The binder covers a largely hydrophobic surface of a DUF551 domain-containing protein, formed by strands and proline-rich loops with helical segments at the edges. It is a minibinder of 63 residues in three helices. Every structure and binding outcome here comes from computation, and nothing was measured.

Target sequence: MSDIMLNAVIQMPYEMAMKDELSRRQFYERANQALNERNAKAAEIERLRQPWISVAECLPEPGLTVFVYSPPQPDDWPDSVRIGFDAVDPEDGESWINHNAHYEHYCCVAKGDTPMTGPSQKAPYTHWMPVPAIPAALSGESK

Starting binder sequence: MSEEEVERTRRRAVRLMKMNMRGEPFSEEEYLEFISVMMEMSPVIRDNPDFFERLLEELEKDL

Predicted structure:
């Protein structure tokens, strides 16, 4: 008779249970942690197969400048930027520093009598990509 | 912008983005070219709305 075939439950925790050191709760928690770590690594590998990462999937490390892509929108300004640089704000981990500054500037100048279309409060970015490392000769580092 | 210029920009972008994806080190000249190409893409995308999607498709072919 075959037992329940739960890969994470059967393989890893069995060895730990044979050492007689784990409660049933600790056994379950460690198995779930190992499964979550494996799934996180698989998702990271999939992202590395293409350089542009979906904002809906994950955000870059806060404070790290990255390339950002803004798809064309129906109400865009004529000279709006499609590819630019930005960083997630470390203070909230959700908004974008340069976009926030651009929006705040727009709000200041749009208070006049002239109606203007401008940036939304939410950043329009759909993708981001890491900026490559600056070559040592350009970074100005002494060696 | 002519179709030749758009295609040249895409080829330059794809090559440099593949280097970035692989973690290959950039020379000074390649790094400056990459920044330049990235800045050039904004007007190209405005004139060619499907440019970014075609770029992603080409990048994914190197599976």
């Amino acid at each position: 008779m075959s037992d329940i075939m739960l890969n994470a439950v059967i393989q890893m925790p069995y060895e730990m249970a044979m050492k007689d050191e784990l409660s049933r709760r600790q056994f379950y928690e460690r198995a779930n942690q190992a499964l979550n770590e494996r799934n996180a690594k698989a998702a990271e590998i999939e992202r590395l197969r293409q350089p542009w990462i979906s904002v809906a999937e994950c955000l870059p490390e806060p404070g790290l400048t990255v390339f950002v892509y803004s798809p064309p929108q129906p109400d865009d300004w004529p000279d709006s930027v499609r590819i630019g640089f930005d960083a997630v704000d470390p203070e909230d981990g959700e908004s974008w520093i340069n976009h926030n500054a651009h929006y705040e500037h727009y709000c200041c100048v749009a208070k006049g009598d002239t109606p203007m279309t401008g940036p939304s409060q939410k950043a329009p970015y759909t993708h981001w990509m890491p900026v490559p490392a600056i070559p040592a000769a350009l970074s100005g580092e002494s060696k | 912008m002519s179709e030749e210029e758009v295609e040249r920009t895409r080829r330059r972008a794809v090559r440099l983005m593949k280097m970035n994806m692989r973690g290959e080190p950039f020379s000074e000249e390649e790094y400056l070219e990459f920044i330049s190409v990235m800045m050039e893409m904004s007007p190209v995308i405005r004139d060619n709305p499907d440019f970014f999607e075609r770029l992603l498709e080409e990048l994914e072919k190197d599976l």

Each step makes replacements in the best design so far and is compared with it. Replaced residues always belong to the binder, and the residues they contact belong to the target.

Step 1 makes Asn20Gln/Ile35Met/Arg46Glu/Glu60Asn. Asn20 in helix 1 hydrogen-bonds to the target's Pro130 backbone and touches Pro132. In helix 2, Ile35 meets Phe67, while Arg46 contacts Asp79, Ser80 and Arg82. Glu60 in helix 3 grazes Gln50. True or false: relative to the starting design, these replacements are predicted to favor binding?

Result: True, and all four are carried forward. Glu46 forms a salt bridge with target Arg82, Met35 adds Pro132, Gln20 keeps the hydrogen bond, and Asn60 stays peripheral. Replacing like charges with opposite ones plausibly helps, though no replacement can be credited alone.

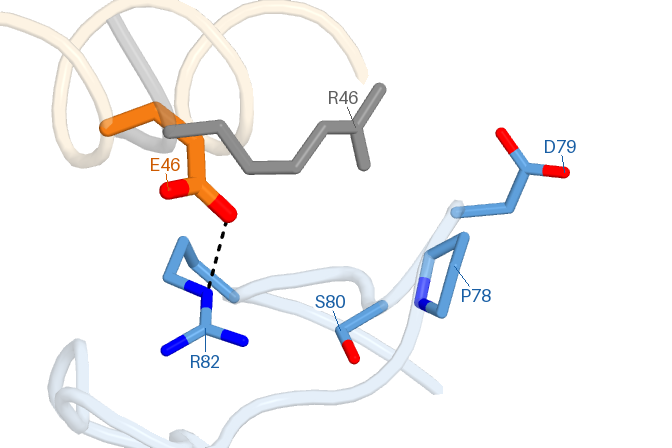
Arg46Glu near target Asp79, Ser80 and Arg82, with the old side chain gray, the new one orange and target residues blue. Each close-up shows one of several predicted models, with close polar atoms joined by dashes; a bond that most other predictions lack is treated as absent in the text.

Step 2 makes Gln20Val, replacing the hydrogen-bond partner of target Pro130. Would this variant be predicted to bind more weakly than the best design so far, or more strongly?

Result: Probably neither, and Gln20 stays. Val20 only brushes target Pro51, Met129 and Pro132, which suggests that the lost hydrogen bond is dispensable.

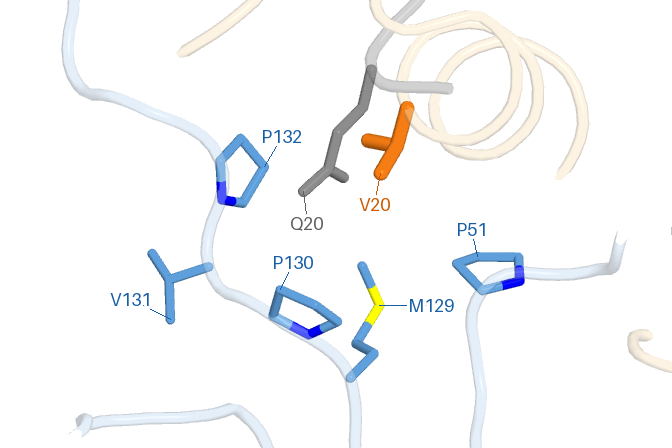
Gln20Val beside target Pro51, Met129, Pro130 and Pro132.

Step 3 makes Phe26Ser/Glu28Met/Met35Trp/Ile45Phe. Loop residue Phe26 rests on target Pro132. Along helix 2, Glu28 meets Leu138, Met35 meets Phe67 and Pro132, and Ile45 sits among Tyr69, Pro72, Arg82 and Ile83. Does this set disrupt the predicted association?

Result: Yes, severely, and it is dropped. The binder cannot be placed reliably. Two bulkier rings may crowd the interface while serine gives up hydrophobic contact.

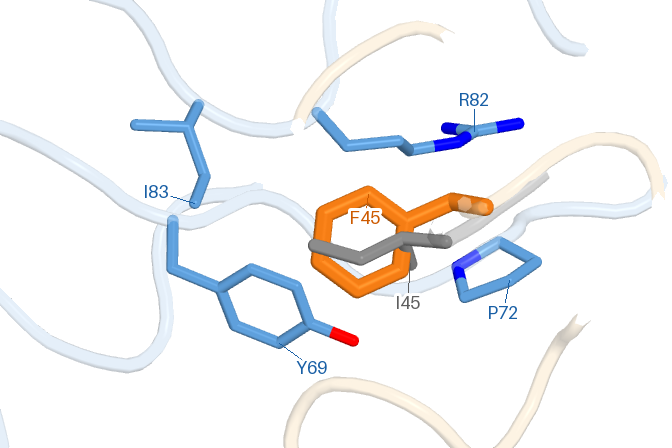
Ile45Phe among target Tyr69, Pro72, Arg82 and Ile83.

Step 4 makes Pro43Val, at a helix 2 position with no consistent target contact. Can you tell whether it improves or worsens predicted binding?

Result: It improves it, and Val43 is kept. Valine makes no consistent contact either, but neighboring binder Ser42 shifts its packing from target Arg82 to Ile83. Removing proline restores a backbone NH, which may let the helix settle more favorably.

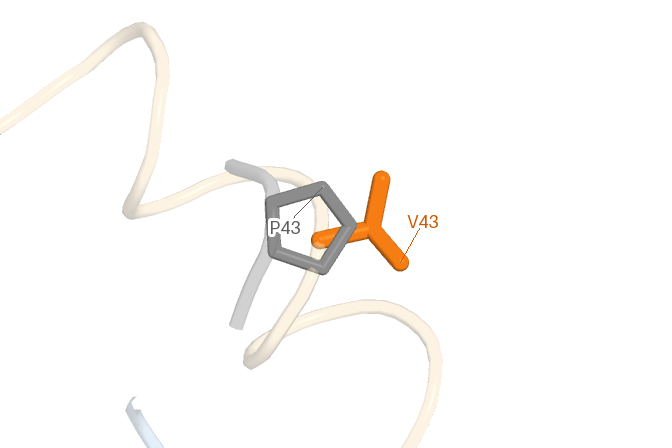
Pro43Val, with no target residue near enough to be drawn.

Step 5 makes Phe26Gln/Ser27Ala/Ser42Trp/Pro49Val. Ser42 in helix 2 hydrogen-bonds to the backbone of target Arg82 and Ile83. In the loops, Phe26 touches Pro132, Ser27 grazes Pro135, and Pro49 skims Tyr69 and Pro72. True or false: this set is expected to favor binding?

Result: False; it is predicted to disfavor binding greatly and is discarded. No dependable bound arrangement emerges. Tryptophan may not fit where serine lies so close to the target backbone.

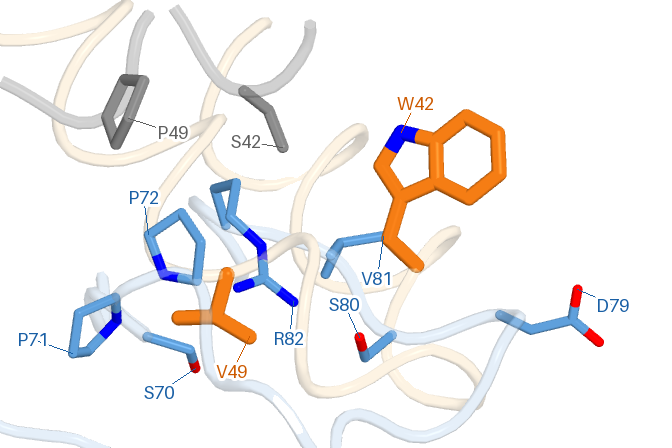
Ser42Trp/Pro49Val overlaid on the earlier pose, near target Pro72, Val81 and Arg82.

Step 6 makes Phe52Thr/Leu56Ile/Leu59Ala in helix 3. Phe52 and Leu56 both lie against target Trp52 and His127, Phe52 also reaches Tyr69, and Leu59 meets Gln50. Would predicted binding be weaker or stronger?

Result: Much weaker, most likely, so the set is dropped. The binder's placement becomes uncertain. Smaller side chains could leave the aromatic patch uncovered, and beta-branched threonine and isoleucine may suit this helix less well.

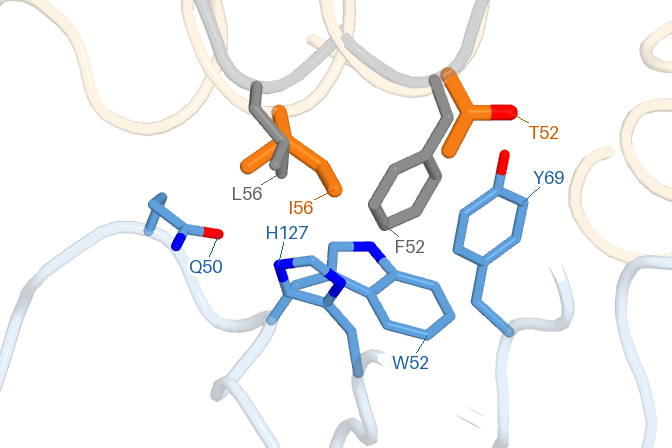
Phe52Thr/Leu56Ile overlaid on the earlier pose, near target Trp52, Tyr69 and His127.

Step 7 makes Arg22Val/Phe26Tyr/Met38Phe. Arg22 in helix 1 has no regular partner, Phe26 touches target Pro132, and Met38 in helix 2 nestles among Trp52, Phe67, Ile83 and Met129. Does this set disrupt the modelled association?

Result: Yes, and it is not kept. Val22 stays out of contact and Tyr26 retains Pro132, while Phe38 trades Met129 for Gly84. A rigid ring may fit this hollow less well than flexible methionine.

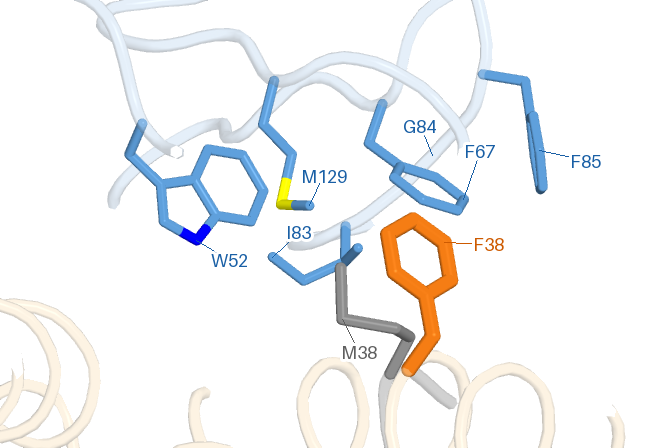
Met38Phe among target Trp52, Phe67, Ile83, Gly84 and Met129.

Step 8 makes Glu28Asp/Leu56Asn/Asn60Phe/Leu63Phe. Glu28 touches target Leu138, Leu56 meets Trp52 and His127, Asn60 grazes Gln50, and terminal Leu63 rests on Arg49. Can you tell whether predicted binding improves or worsens?

Result: It worsens, and the set is dropped. Asp28 keeps Leu138 and Phe60 settles against Gln50, but Asn56 hardly reaches Trp52 and Phe63 loses Arg49. Reduced hydrophobic packing at position 56 is one plausible cause.

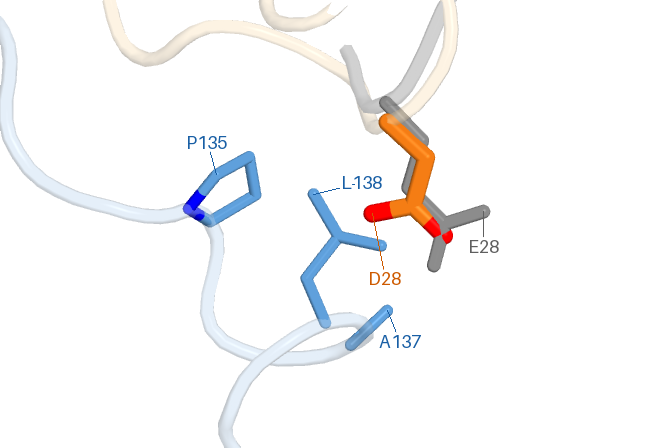
Glu28Asp near target Pro135, Ala137 and Leu138.

Step 9 makes Tyr31His/Met38Gln/Glu46Gln in helix 2. Tyr31 lies along target Pro132 through Pro135 and Leu138, Met38 fills the hollow by Trp52 and Phe67, and Glu46 pairs with Arg82. True or false: these replacements are predicted to favor binding?

Result: False; predicted binding is far weaker, and none is kept. His31 retains only Pro132 and Pro135, Gln38 retains only Phe67, and Gln46 exchanges the salt bridge for a hydrogen bond to the Ser80 backbone. The losses of packing and charge pairing probably add up.

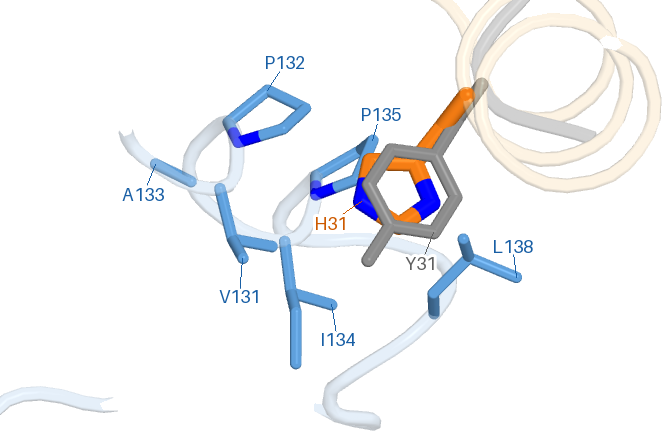
Tyr31His beside target Pro132 through Pro135 and Leu138.

Step 10 makes Phe26Leu/Tyr31Trp/Glu46Arg. Phe26 and Tyr31 share target Pro132, Tyr31 extends to Leu138, and Glu46 pairs with Arg82. Would this variant be expected to bind more weakly or more strongly?

Result: Probably neither; the predictions are roughly equal, so the best design so far stands. Leu26 keeps Pro132, and Trp31 gains hydrogen bonds to the Pro132 and Ala133 backbone, but Arg46 loses the salt bridge. A gain and a loss may cancel.

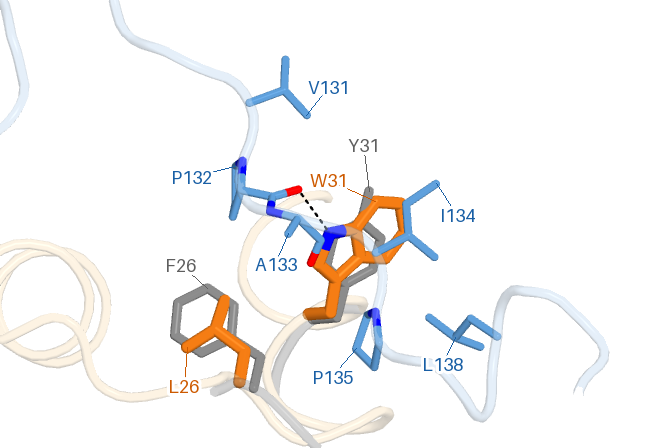
Tyr31Trp/Phe26Leu beside target Pro132, Ala133, Pro135 and Leu138.

Step 11 makes Gln20Tyr/Tyr31Glu/Leu56Asp. Gln20 hydrogen-bonds to target Pro130, Tyr31 covers the Pro132 loop, and Leu56 meets Trp52 and His127. Does this set disrupt the predicted association?

Result: Yes, drastically, and it is discarded. No trustworthy complex is obtained. Two carboxylates facing largely nonpolar surfaces would be costly to strip of water, a likely contributor.

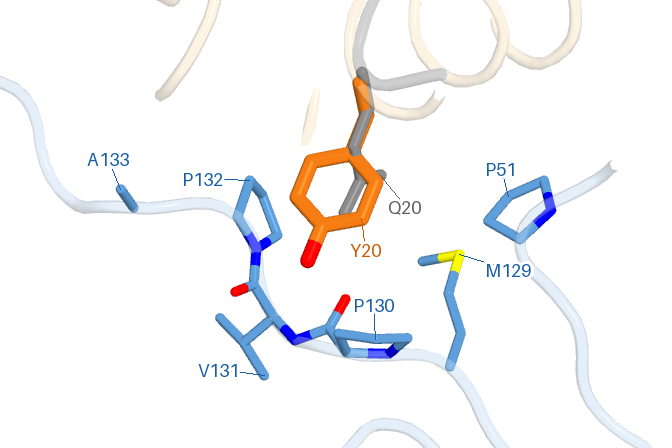
Gln20Tyr overlaid on the earlier pose, near target Pro51, Met129, Pro130 and Pro132.

Step 12 makes Met17Val/Tyr31Thr/Met38Phe/Phe52Met. Met17 in helix 1 touches target Pro51, Trp52 and Met129. Binder Met38 and Phe52 also contact that tryptophan, and Tyr31 covers the Pro132 loop. Can you tell whether this improves or worsens modelled binding?

Result: It worsens it greatly and is dropped. With the binder's position unresolved, contacts cannot identify the cause. Reshaping the packing around target Trp52 while removing the ring at binder position 31 may be too much.

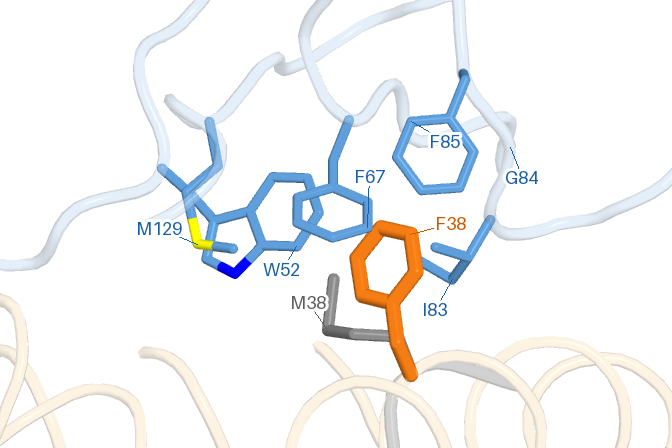
Met38Phe overlaid on the earlier pose, among target Trp52, Phe67, Ile83 and Met129.

Step 13 makes Met35Ile/Asn60Asp/Leu63Val. Met35 spans target Phe67 and Pro132, Asn60 grazes Gln50, and Leu63 touches Arg49. True or false: this set is expected to favor binding?

Result: False; it is predicted to disfavor binding and is not kept. Ile35 loses Pro132, Val63 loses Arg49, and Asp60 remains marginal. The shorter reach of isoleucine and valine could account for this.

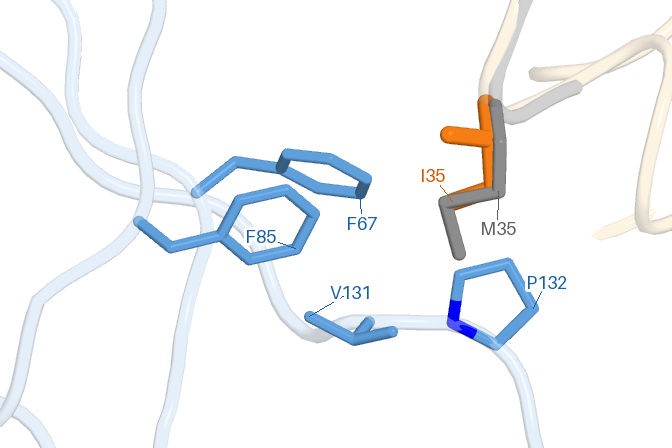
Met35Ile near target Phe67, Phe85, Val131 and Pro132.

Step 14 makes Tyr31Glu alone, replacing the ring that lies along target Pro132 through Pro135 and Leu138. Would predicted binding be weaker or stronger?

Result: Far weaker, most likely, so Tyr31 stays. This one replacement is enough to leave the binder without a reliable placement. The patch offers nonpolar side chains and backbone carbonyls, which probably make poor surroundings for a negative charge.

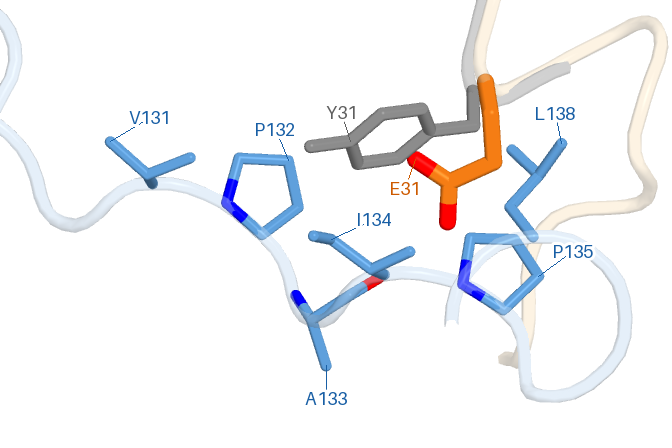
Tyr31Glu overlaid on the earlier pose, beside target Pro132 through Pro135 and Leu138.

Step 15 makes Phe26Tyr/Leu56Asp/Leu63Met. Phe26 touches target Pro132, Leu56 meets Trp52 and His127, and Leu63 rests on Arg49. Does this set disrupt the computed association?

Result: Yes, severely, and it is dropped. No convincing bound structure emerges. Asp56 is the leading suspect, since it would put a charge against target Trp52, but its effect is not isolated.

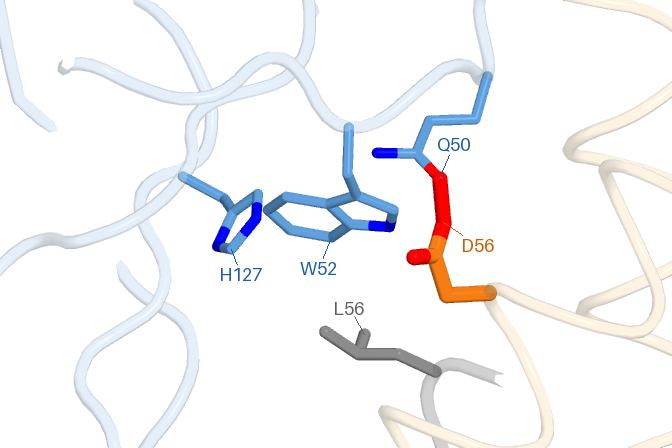
Leu56Asp near target Gln50, Trp52 and His127.

Step 16 makes Lys18Arg/Tyr31Trp/Asp62Gly. Tyr31 covers the target's Pro132 loop and Leu138, while Lys18 in helix 1 and Asp62 in the tail have no regular partners. Can you tell whether predicted binding improves or worsens?

Result: It improves, and all three are carried forward. Trp31 hydrogen-bonds to the backbone of Pro132 and Ala133 while covering Pro132, Ile134, Pro135 and Leu138. Elsewhere, binder Met21 gains target Leu48, and Leu56 gains Gln50. The indole's broad face and NH donor offer a likely explanation, although Arg18 and Gly62, still out of contact, could act indirectly.

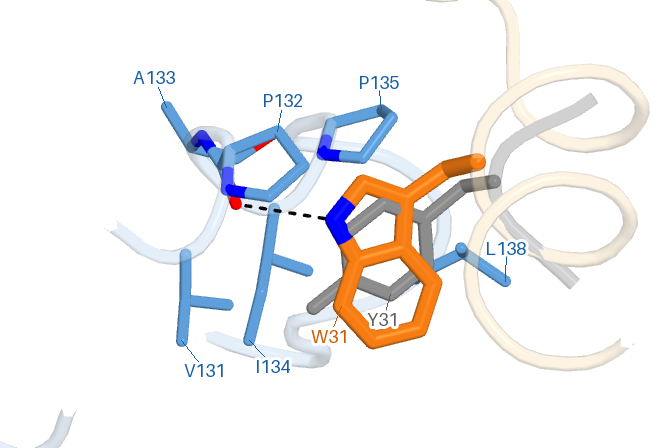
Tyr31Trp beside target Pro132 through Pro135 and Leu138.

Step 17 makes Trp31Glu/Val43Pro/Glu46Arg in helix 2. Trp31 covers and hydrogen-bonds to the target's Pro132 loop, Val43 has no regular partner, and Glu46 pairs with Arg82. True or false: this set is predicted to favor binding?

Result: False; predicted binding falls sharply, and the set is discarded. The binder has no dependable position. Glu31 and Pro43 each fare worse in earlier single comparisons, and Arg46 may add repulsion from target Arg82.

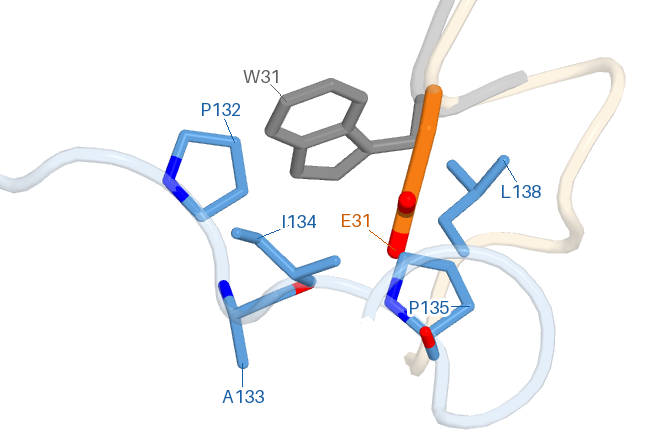
Trp31Glu overlaid on the earlier pose, beside target Pro132 through Pro135 and Leu138.

Step 18 makes Glu46Gly/Pro49Ala/Leu56Tyr/Asn60Glu. Binder Glu46 pairs with target Arg82, Pro49 skims Tyr69 and Pro72, and Leu56 meets Gln50 and Trp52. Asn60 grazes the target's own Glu46, Arg49 and Gln50. Would predicted binding be weaker or stronger?

Result: Much weaker, most likely, and none is kept. The modelled complex is too uncertain to show new contacts. Glycine cannot form the salt bridge and may loosen helix 2, while tyrosine may crowd target Trp52.

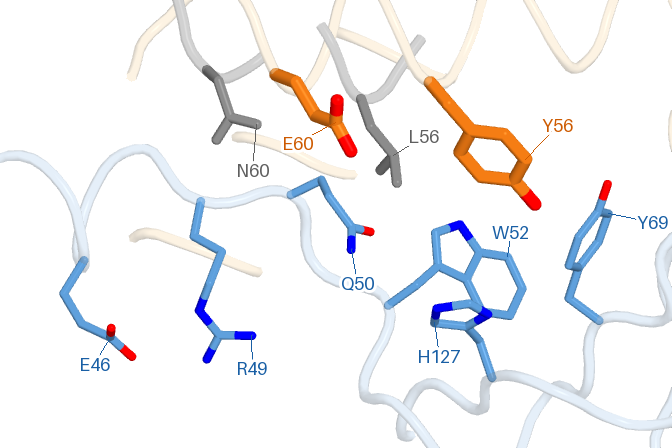
Leu56Tyr/Asn60Glu near target Glu46, Arg49, Gln50 and Trp52.

The best design overall comes from step 16 and is predicted to bind far better than the start, with a confidently modelled interface. It carries Lys18Arg/Asn20Gln/Tyr31Trp/Ile35Met/Pro43Val/Arg46Glu/Glu60Asn/Asp62Gly.

Final binder sequence: MSEEEVERTRRRAVRLMRMQMRGEPFSEEEWLEFMSVMMEMSVVIEDNPDFFERLLEELNKGL

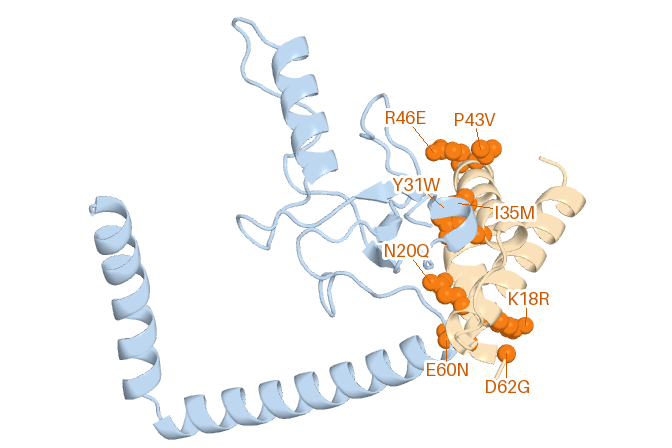
The whole final complex, with the target pale blue, the binder pale orange and side chains that differ from the start as orange spheres.

The predictions favor a broad hydrophobic face centered on binder helix 2. Position 31 suits a large aromatic against the target's Pro132 loop, with tryptophan adding backbone hydrogen bonds. Phe34 and flexible methionines at 35 and 38 cover target Phe67, while Met41 and Ile45 meet Ile83. From the other helices, Met17, Phe52 and Leu56 gather around target Trp52, and Met21 covers Leu48 through Pro51. The favored polar contacts are a small serine at 42 against the target backbone and a glutamate at 46 opposite target Arg82. Valine is preferred to proline at 43, and position 20 accepts glutamine or valine.

Above all, the predictions argue against glutamate at binder position 31. With less certainty, because these replacements come in groups, they also disfavor smaller polar residues at 31, polar or charged residues at 38 and 56, loss of the ring at 52, and bulky aromatics at 35, 38, 42 and 45.